Q: The target is a TetR family transcriptional regulator from Bacillota: MDKSDNTKNQLIEAVIGLLQECNDVSEITSRKITERAKINLSTINYHFASKDELINIAVNKLIGDAADAYFQDMKNNMKSPKDKLRDFLVGISDIAVDYKKYIREMIPYILLKGEFTQTIEILPLVKECFQESKNDEECKIISYQLISFMQLVFYRADEFKSFSKIDIMNKQERDRLVDIQLDLFIK

The starting design is a 69-residue minibinder: MDKFADRFAHAFELTMLIYAAVYFGGVELSEEDLVEAAKRLYGEDNPDLPILIEDRLERYRRAKERAAQ

Predicted starting complex, target first:
Amino acid sequence: MDKSDNTKNQLIEAVIGLLQECNDVSEITSRKITERAKINLSTINYHFASKDELINIAVNKLIGDAADAYFQDMKNNMKSPKDKLRDFLVGISDIAVDYKKYIREMIPYILLKGEFTQTIEILPLVKECFQESKNDEECKIISYQLISFMQLVFYRADEFKSFSKIDIMNKQERDRLVDIQLDLFIK
Amino acid sequence: MDKFADRFAHAFELTMLIYAAVYFGGVELSEEDLVEAAKRLYGEDNPDLPILIEDRLERYRRAKERAAQ
Repeated sequence: MDKSDNTKNQLIEAVIGLLQECNDVSEITSRKITERAKINLSTINYHFASKDELINIAVNKLIGDAADAYFQDMKNNMKSPKDKLRDFLVGISDIAVDYKKYIREMIPYILLKGEFTQTIEILPLVKECFQESKNDEECKIISYQLISFMQLVFYRADEFKSFSKIDIMNKQERDRLVDIQLDLFIK
Repeated sequence: MDKFADRFAHAFELTMLIYAAVYFGGVELSEEDLVEAAKRLYGEDNPDLPILIEDRLERYRRAKERAAQ
């Protein structure tokens, strides 16, 4: 293994550790990164164009590794379209809760200005659940309702708990909410 | 918009696209489709784009290999 590659990985892992410990990414300074990695301060700019590049790489690795760990075994049990949709929605929710301090702040942007990425991603599964019983327009609306509801409940988790008595920070309650949502549309 | 929050949003959205395609069969996705999605999410003029695309392509290929077994 190249010594340069090992040093890059040590810096990336140091940022991943700090991302899990801090409340805000702005708390992550070059000094904190290099102190945690036990590497000289000047080393960041030798291996990365900037601290921002390093942090972006670390964020992508963190989310990618979490998703790999969560989804890698799903192939063996993916049978019905409803079960696939459930597993996908549960997976999105679990990852979002695990990284709530960062992902929650993004929800207003995603809802108000972002593309319909997750809605588009589930649409083929929603269509497969309904086949001929609902048309393309209906499936698009259902897909948007499913994703948008989950995003709003996630963003407003405390208010939703007060209103509904459902605590989406609790895994069993969160999964039950997904099941309720799916059962409203898919019998 | 806080650009660090954008990083989490883009990483999350792009990662879910890979798993929707590979494990759930919801989306047909080529490597070219993934590159185009990354460009749309991160912005074509994002200086980190080449490194981020490389990471996502590696994960996509690994996920496909794992799914084929």

How does it sit?

A: Its first helix lays Phe4, Phe8, Phe12 and Met16 along a hydrophobic target surface, and Phe24, in the following loop, reaches the target's Phe71 and Phe88. Its third helix follows a more polar stretch around the target's Asn56 and Asn60. All structures and binding effects here are computed from a model's assessment of the interface, not measured.

Q: Binder Ala20 touches target Phe88 and Glu121, while binder Asp48 hydrogen-bonds to target Asn56. Might swapping alanine 20 to tyrosine and aspartate 48 to leucine be expected to weaken binding?

A: No; predicted binding is similar, so the start remains the incumbent, our best so far. Tyr20 adds target contacts with Ile122 and Leu125, while Leu48 loses the hydrogen bond. The effects may cancel.

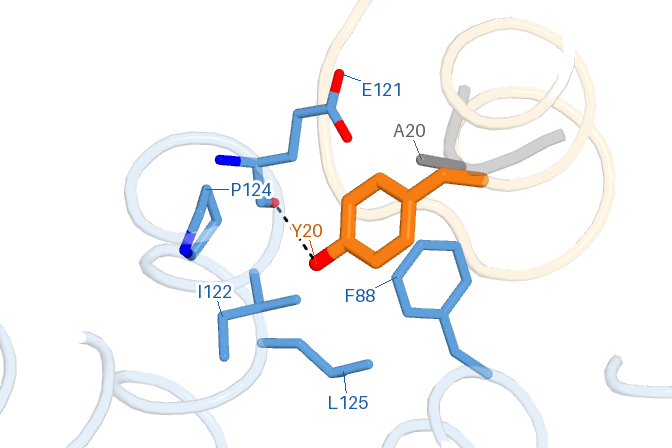
Alanine 20 to tyrosine near target Phe88, Glu121, Ile122 and Leu125, with the old side chain gray, the new orange and target residues blue. In every panel, a dashed line is a polar contact in that particular model; a bond that most other predictions lack is treated as absent in the text.

Q: Binder Asp6, in the first helix, has no lasting contact. Does aspartate 6 to valine make a better binder?

A: Yes, a far better one by prediction, and it becomes the incumbent. Val6 and the binder's His10 both engage target Tyr109, whose ring probably prefers a nonpolar neighbor to a carboxylate.

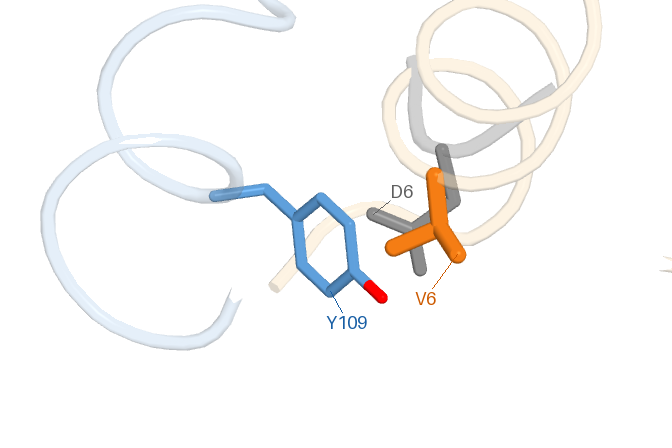
Aspartate 6 to valine beside target Tyr109.

Q: Binder Tyr42, in the second helix, hydrogen-bonds to target Asn60. Does tyrosine 42 to aspartate reduce affinity?

A: Yes, predicted affinity falls, and the incumbent stays. Asp42 makes no consistent target contact, probably being too short to reach.

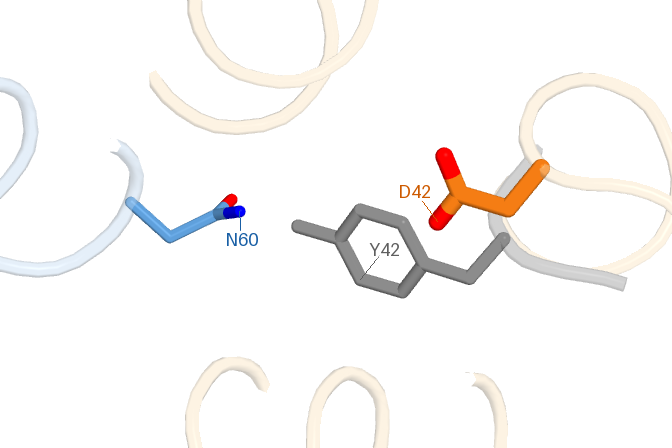
Tyrosine 42 to aspartate with target Asn60.

Q: Binder Phe4 nestles among target Leu19, Val25, Ile55, Val59 and Tyr102; binder Arg66 touches target Gln72. Tell me if phenylalanine 4 to arginine with arginine 66 to valine compromises binding.

A: Yes, severely in the model, so neither is kept. Arg4 forms a salt bridge with target Glu105 but retains only Val25 from that cluster, while Val66 still touches Gln72. Lost hydrophobic packing is plausibly responsible, though neither swap is isolated.

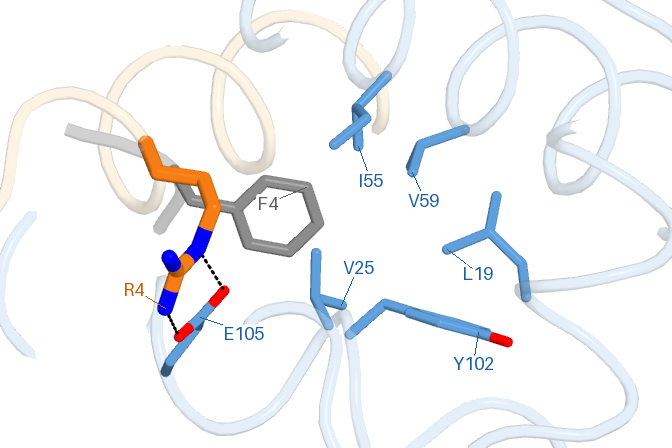
Phenylalanine 4 to arginine among target Leu19, Val25, Tyr102 and Glu105.

Q: Binder Arg56, in the third helix, hydrogen-bonds to the backbone of target Asn60. Does arginine 56 to tyrosine improve complementarity?

A: Yes, predicted binding improves, making this the incumbent. Tyr56 both rests against Asn60 and hydrogen-bonds to it, which may give a snugger fit than flexible arginine.

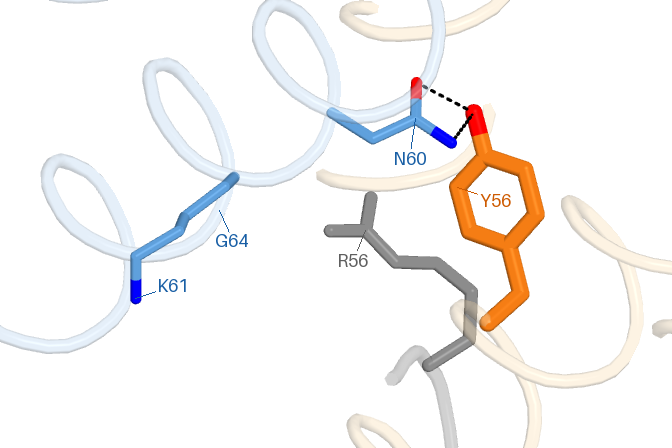
Arginine 56 to tyrosine near target Asn60, Lys61 and Gly64.

Q: Binder Phe4 occupies its hydrophobic cluster, and Asp48 bonds to target Asn56. Might phenylalanine 4 to arginine with aspartate 48 to serine bind more poorly?

A: Yes, much poorer binding is expected, and the incumbent holds. Arg4 keeps only target Val25, and Ser48 merely grazes target Glu53 and Asn56. Both designs containing Arg4 fare badly, casting suspicion on it, although serine may contribute.

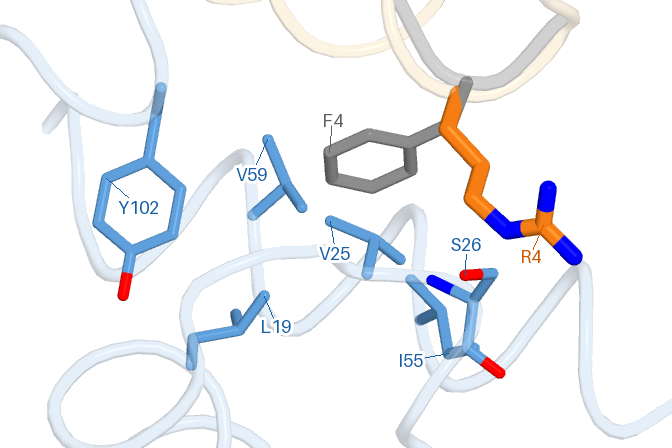
Phenylalanine 4 to arginine among target Val25, Ile55, Val59 and Tyr102.

Q: Binder Asp55, in the third helix, just brushes target Ile57. Does aspartate 55 to glutamine make a better binder?

A: No, it is predicted to be about the same and is set aside. Gln55 hydrogen-bonds to target Asn60 and the Ile57 backbone, but packing lost along the binder's first helix may offset that.

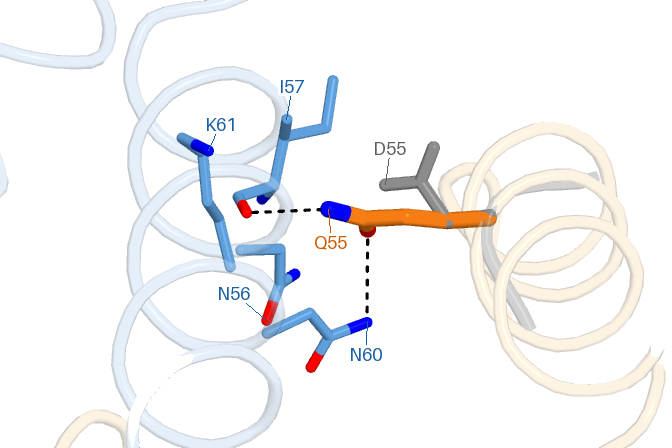
Aspartate 55 to glutamine near target Ile57 and Asn60.

Q: Binder Asp48 bonds to target Asn56 but lies near the like-charged target Glu53. Does aspartate 48 to alanine reduce affinity?

A: Yes, computed affinity drops, so aspartate stays. Ala48 touches both residues without the hydrogen bond, which seems to outweigh the repulsion. Tyr20 may have masked the same loss in the leucine design.

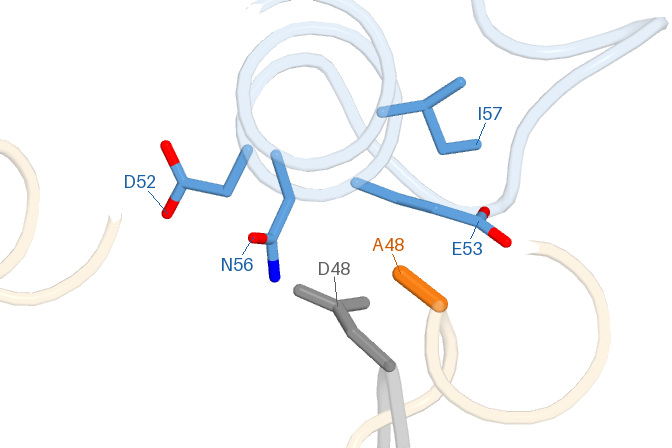
Aspartate 48 to alanine near target Glu53 and Asn56.

Q: Binder Arg7 makes a salt bridge with target Asp52 and touches target Asn56; binder Asp55 skims target Ile57. Tell me if arginine 7 to aspartate with aspartate 55 to glutamine compromises binding.

A: It doesn't; predicted binding strengthens, and both swaps enter the incumbent. Asp7 trades the salt bridge for a hydrogen bond to Asn56, while Gln55 bonds to the Ile57 backbone. Since glutamine alone changed little, Asp7 or the pairing probably brings the gain.

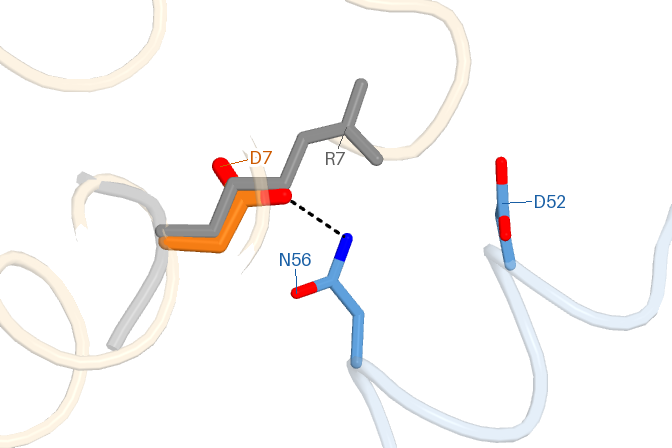
Arginine 7 to aspartate near target Asp52 and Asn56.

Q: Binder Met16 lies against target Ile92 and Ile95. Does methionine 16 to histidine improve complementarity?

A: No, modelled binding worsens sharply, so methionine stays. His16 instead meets target Thr117, Gln118 and Glu121, hydrogen-bonding to the latter two. These polar contacts apparently cannot replace hydrophobic packing.

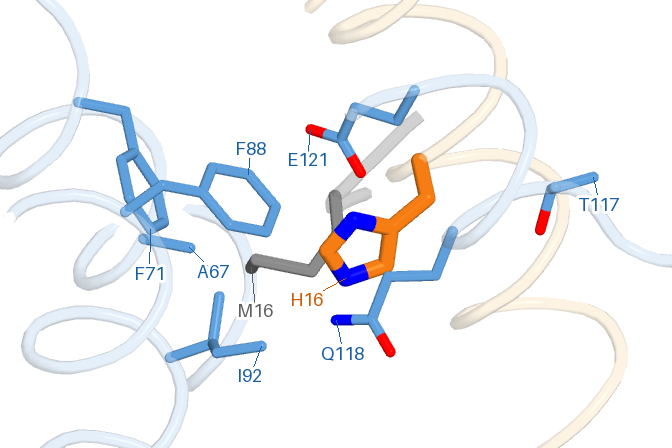
Methionine 16 to histidine among target Ile92, Thr117, Gln118 and Glu121.

Q: Binder Phe24 touches target Phe71, Met74, Asn76, Lys84, Asp87 and Phe88; binder Leu52 touches target Asn56 and Ile57. Might phenylalanine 24 to valine with leucine 52 to tryptophan bind more poorly?

A: Yes, far poorer binding is expected, and both are dropped. On the target, Val24 gains Leu125 but loses Asn76, Lys84 and Asp87, while Trp52 loses Ile57. Valine may be too small, tryptophan too bulky, or both.

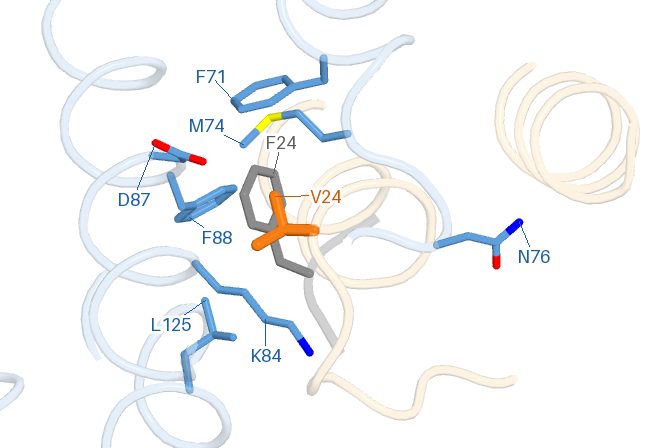
Phenylalanine 24 to valine among target Phe71, Met74, Phe88 and Leu125.

Q: Binder Met16 meets the target's Ile92 and Ile95, and binder Phe24 spans that broad patch. Does methionine 16 to alanine with phenylalanine 24 to isoleucine make a better binder?

A: No, a far worse one by prediction, so the incumbent stands. Ala16 touches only target Phe88, and Ile24 keeps just target Phe71, Lys84 and Asp87. Both smaller side chains probably leave gaps, though their effects cannot be separated.

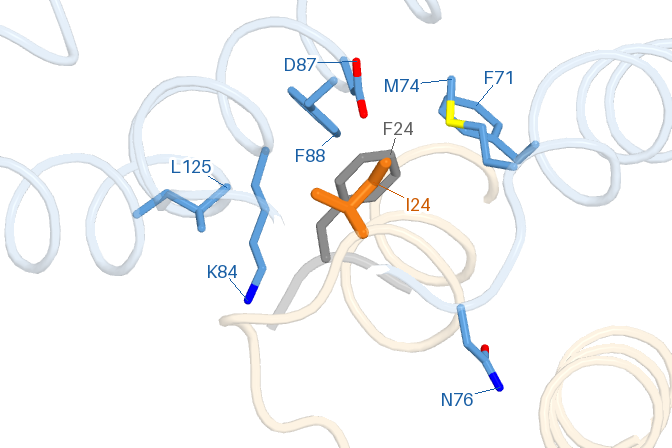
Phenylalanine 24 to isoleucine among target Phe71, Lys84, Asp87 and Phe88.

Q: Met1, at the binder's tip, touches target Pro108 and Tyr109. Does methionine 1 to valine reduce affinity?

A: No, predicted affinity seems steady, and the incumbent is unchanged. Val1 has no persistent contact, suggesting this terminal packing matters little.

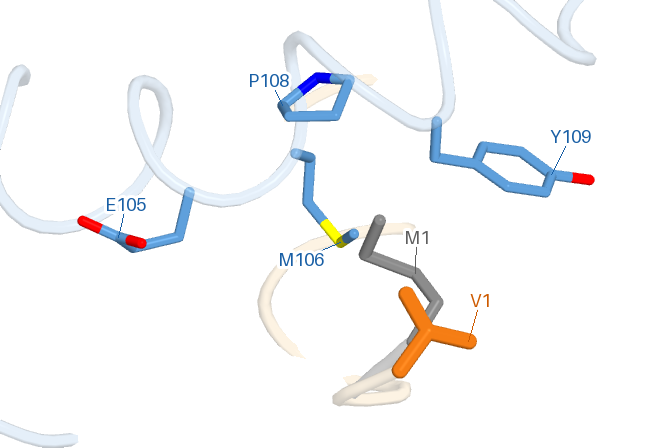
Methionine 1 to valine with target Pro108 and Tyr109.

Q: Binder Tyr56 hydrogen-bonds to target Asn60, while binder Glu65, further along the helix, has no regular target partner. Tell me if tyrosine 56 to histidine with glutamate 65 to alanine compromises binding.

A: Yes, predicted binding suffers, and neither is kept. His56 touches Asn60 without bonding, and Ala65 stays out of contact. The missing bond is a likely but unisolated cause.

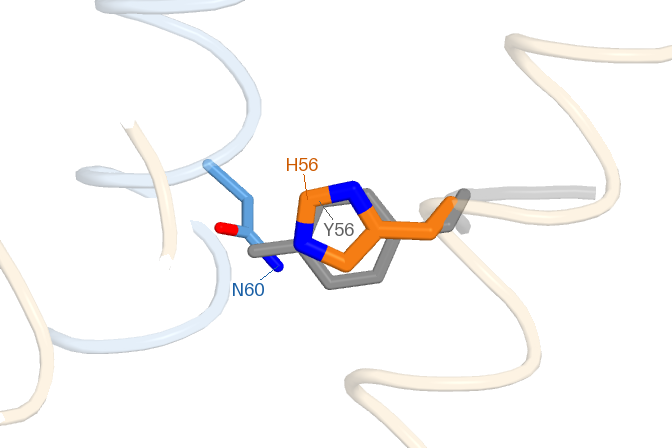
Tyrosine 56 to histidine beside target Asn60.

Q: At that same contact with target Asn60, does tyrosine 56 to phenylalanine alone improve complementarity?

A: No, computed binding worsens, so tyrosine stays. Phe56 preserves the packing but lacks the hydroxyl, which points to the hydrogen bond as tyrosine's advantage.

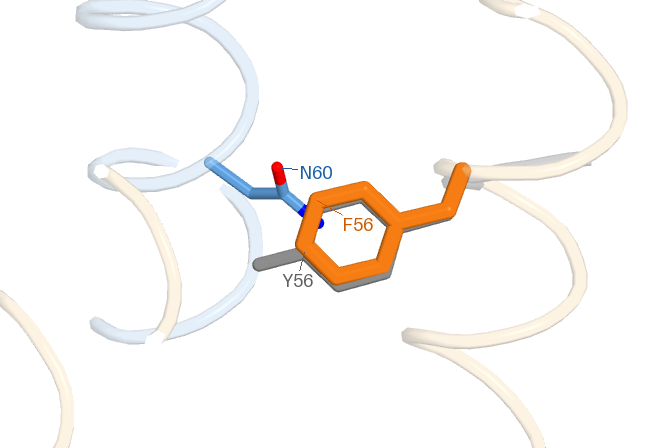
Tyrosine 56 to phenylalanine beside target Asn60.

Q: Binder Arg66, late in the third helix, makes a salt bridge with target Asp68 and hydrogen-bonds to target Gln72. Might arginine 66 to histidine be expected to weaken binding?

A: No; binding is predicted to be similar, and the incumbent remains. His66 simply leans on Gln72. The lost polar interactions may be worth little at the interface's edge, where water competes.

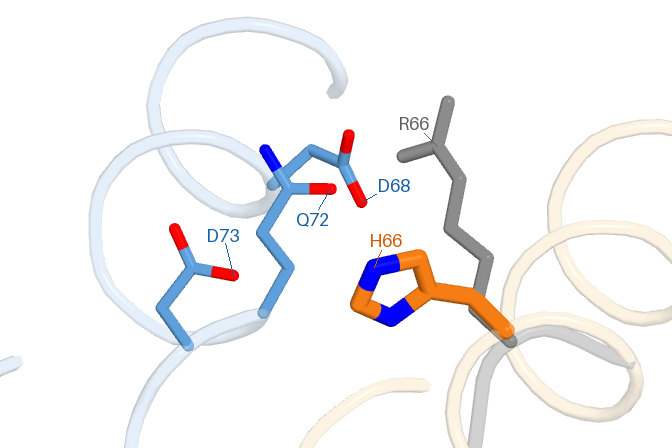
Arginine 66 to histidine near target Asp68 and Gln72.

Q: Binder Leu52, within the third helix, rests on target Asn56 and Ile57. Does leucine 52 to proline reduce affinity?

A: Yes, predicted affinity falls steeply, so leucine stays. Pro52 keeps only Asn56, and binder Phe4 loses target Val59 and Tyr102. Lacking a backbone amide hydrogen, proline probably distorts the helix and unsettles the wider interface.

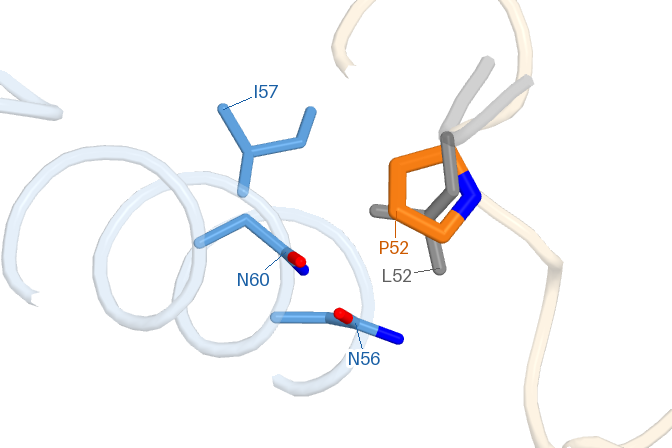
Leucine 52 to proline near target Asn56, Ile57 and Asn60.

Q: Which design comes out best overall?

A: The incumbent carrying aspartate 6 to valine, arginine 7 to aspartate, aspartate 55 to glutamine and arginine 56 to tyrosine. It is predicted to bind far better than the start, with a confidently modelled interface.

Its sequence is: MDKFAVDFAHAFELTMLIYAAVYFGGVELSEEDLVEAAKRLYGEDNPDLPILIEQYLERYRRAKERAAQ

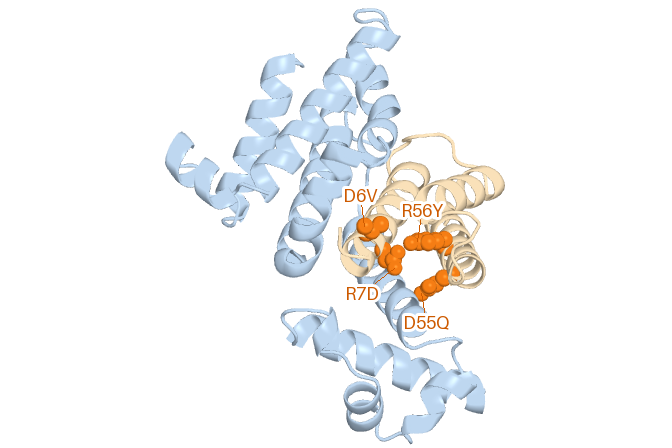
The whole final complex, with the target pale blue, the binder pale orange and side chains differing from the start as orange spheres.

Q: What does this target want from a binder?

A: The predictions favor large hydrophobic side chains along the binder's first helix and following loop: Met16 most directly, and Phe4 and Phe24 on the evidence of paired swaps. Phe8 and Phe12 share that surface but are untested. Position 6 does better with valine than aspartate beside target Tyr109.

Along the polar stretch, they favor well-placed hydrogen bonds: binder Asp48 and probably Asp7 to target Asn56, and binder Tyr56 to target Asn60, with tyrosine also retained at 42. Binder positions 1, 55 and 66 appear more tolerant. The predictions argue against charged, polar or smaller replacements for the hydrophobic anchors, removing the Tyr56 hydroxyl, and putting proline at 52 in the third helix.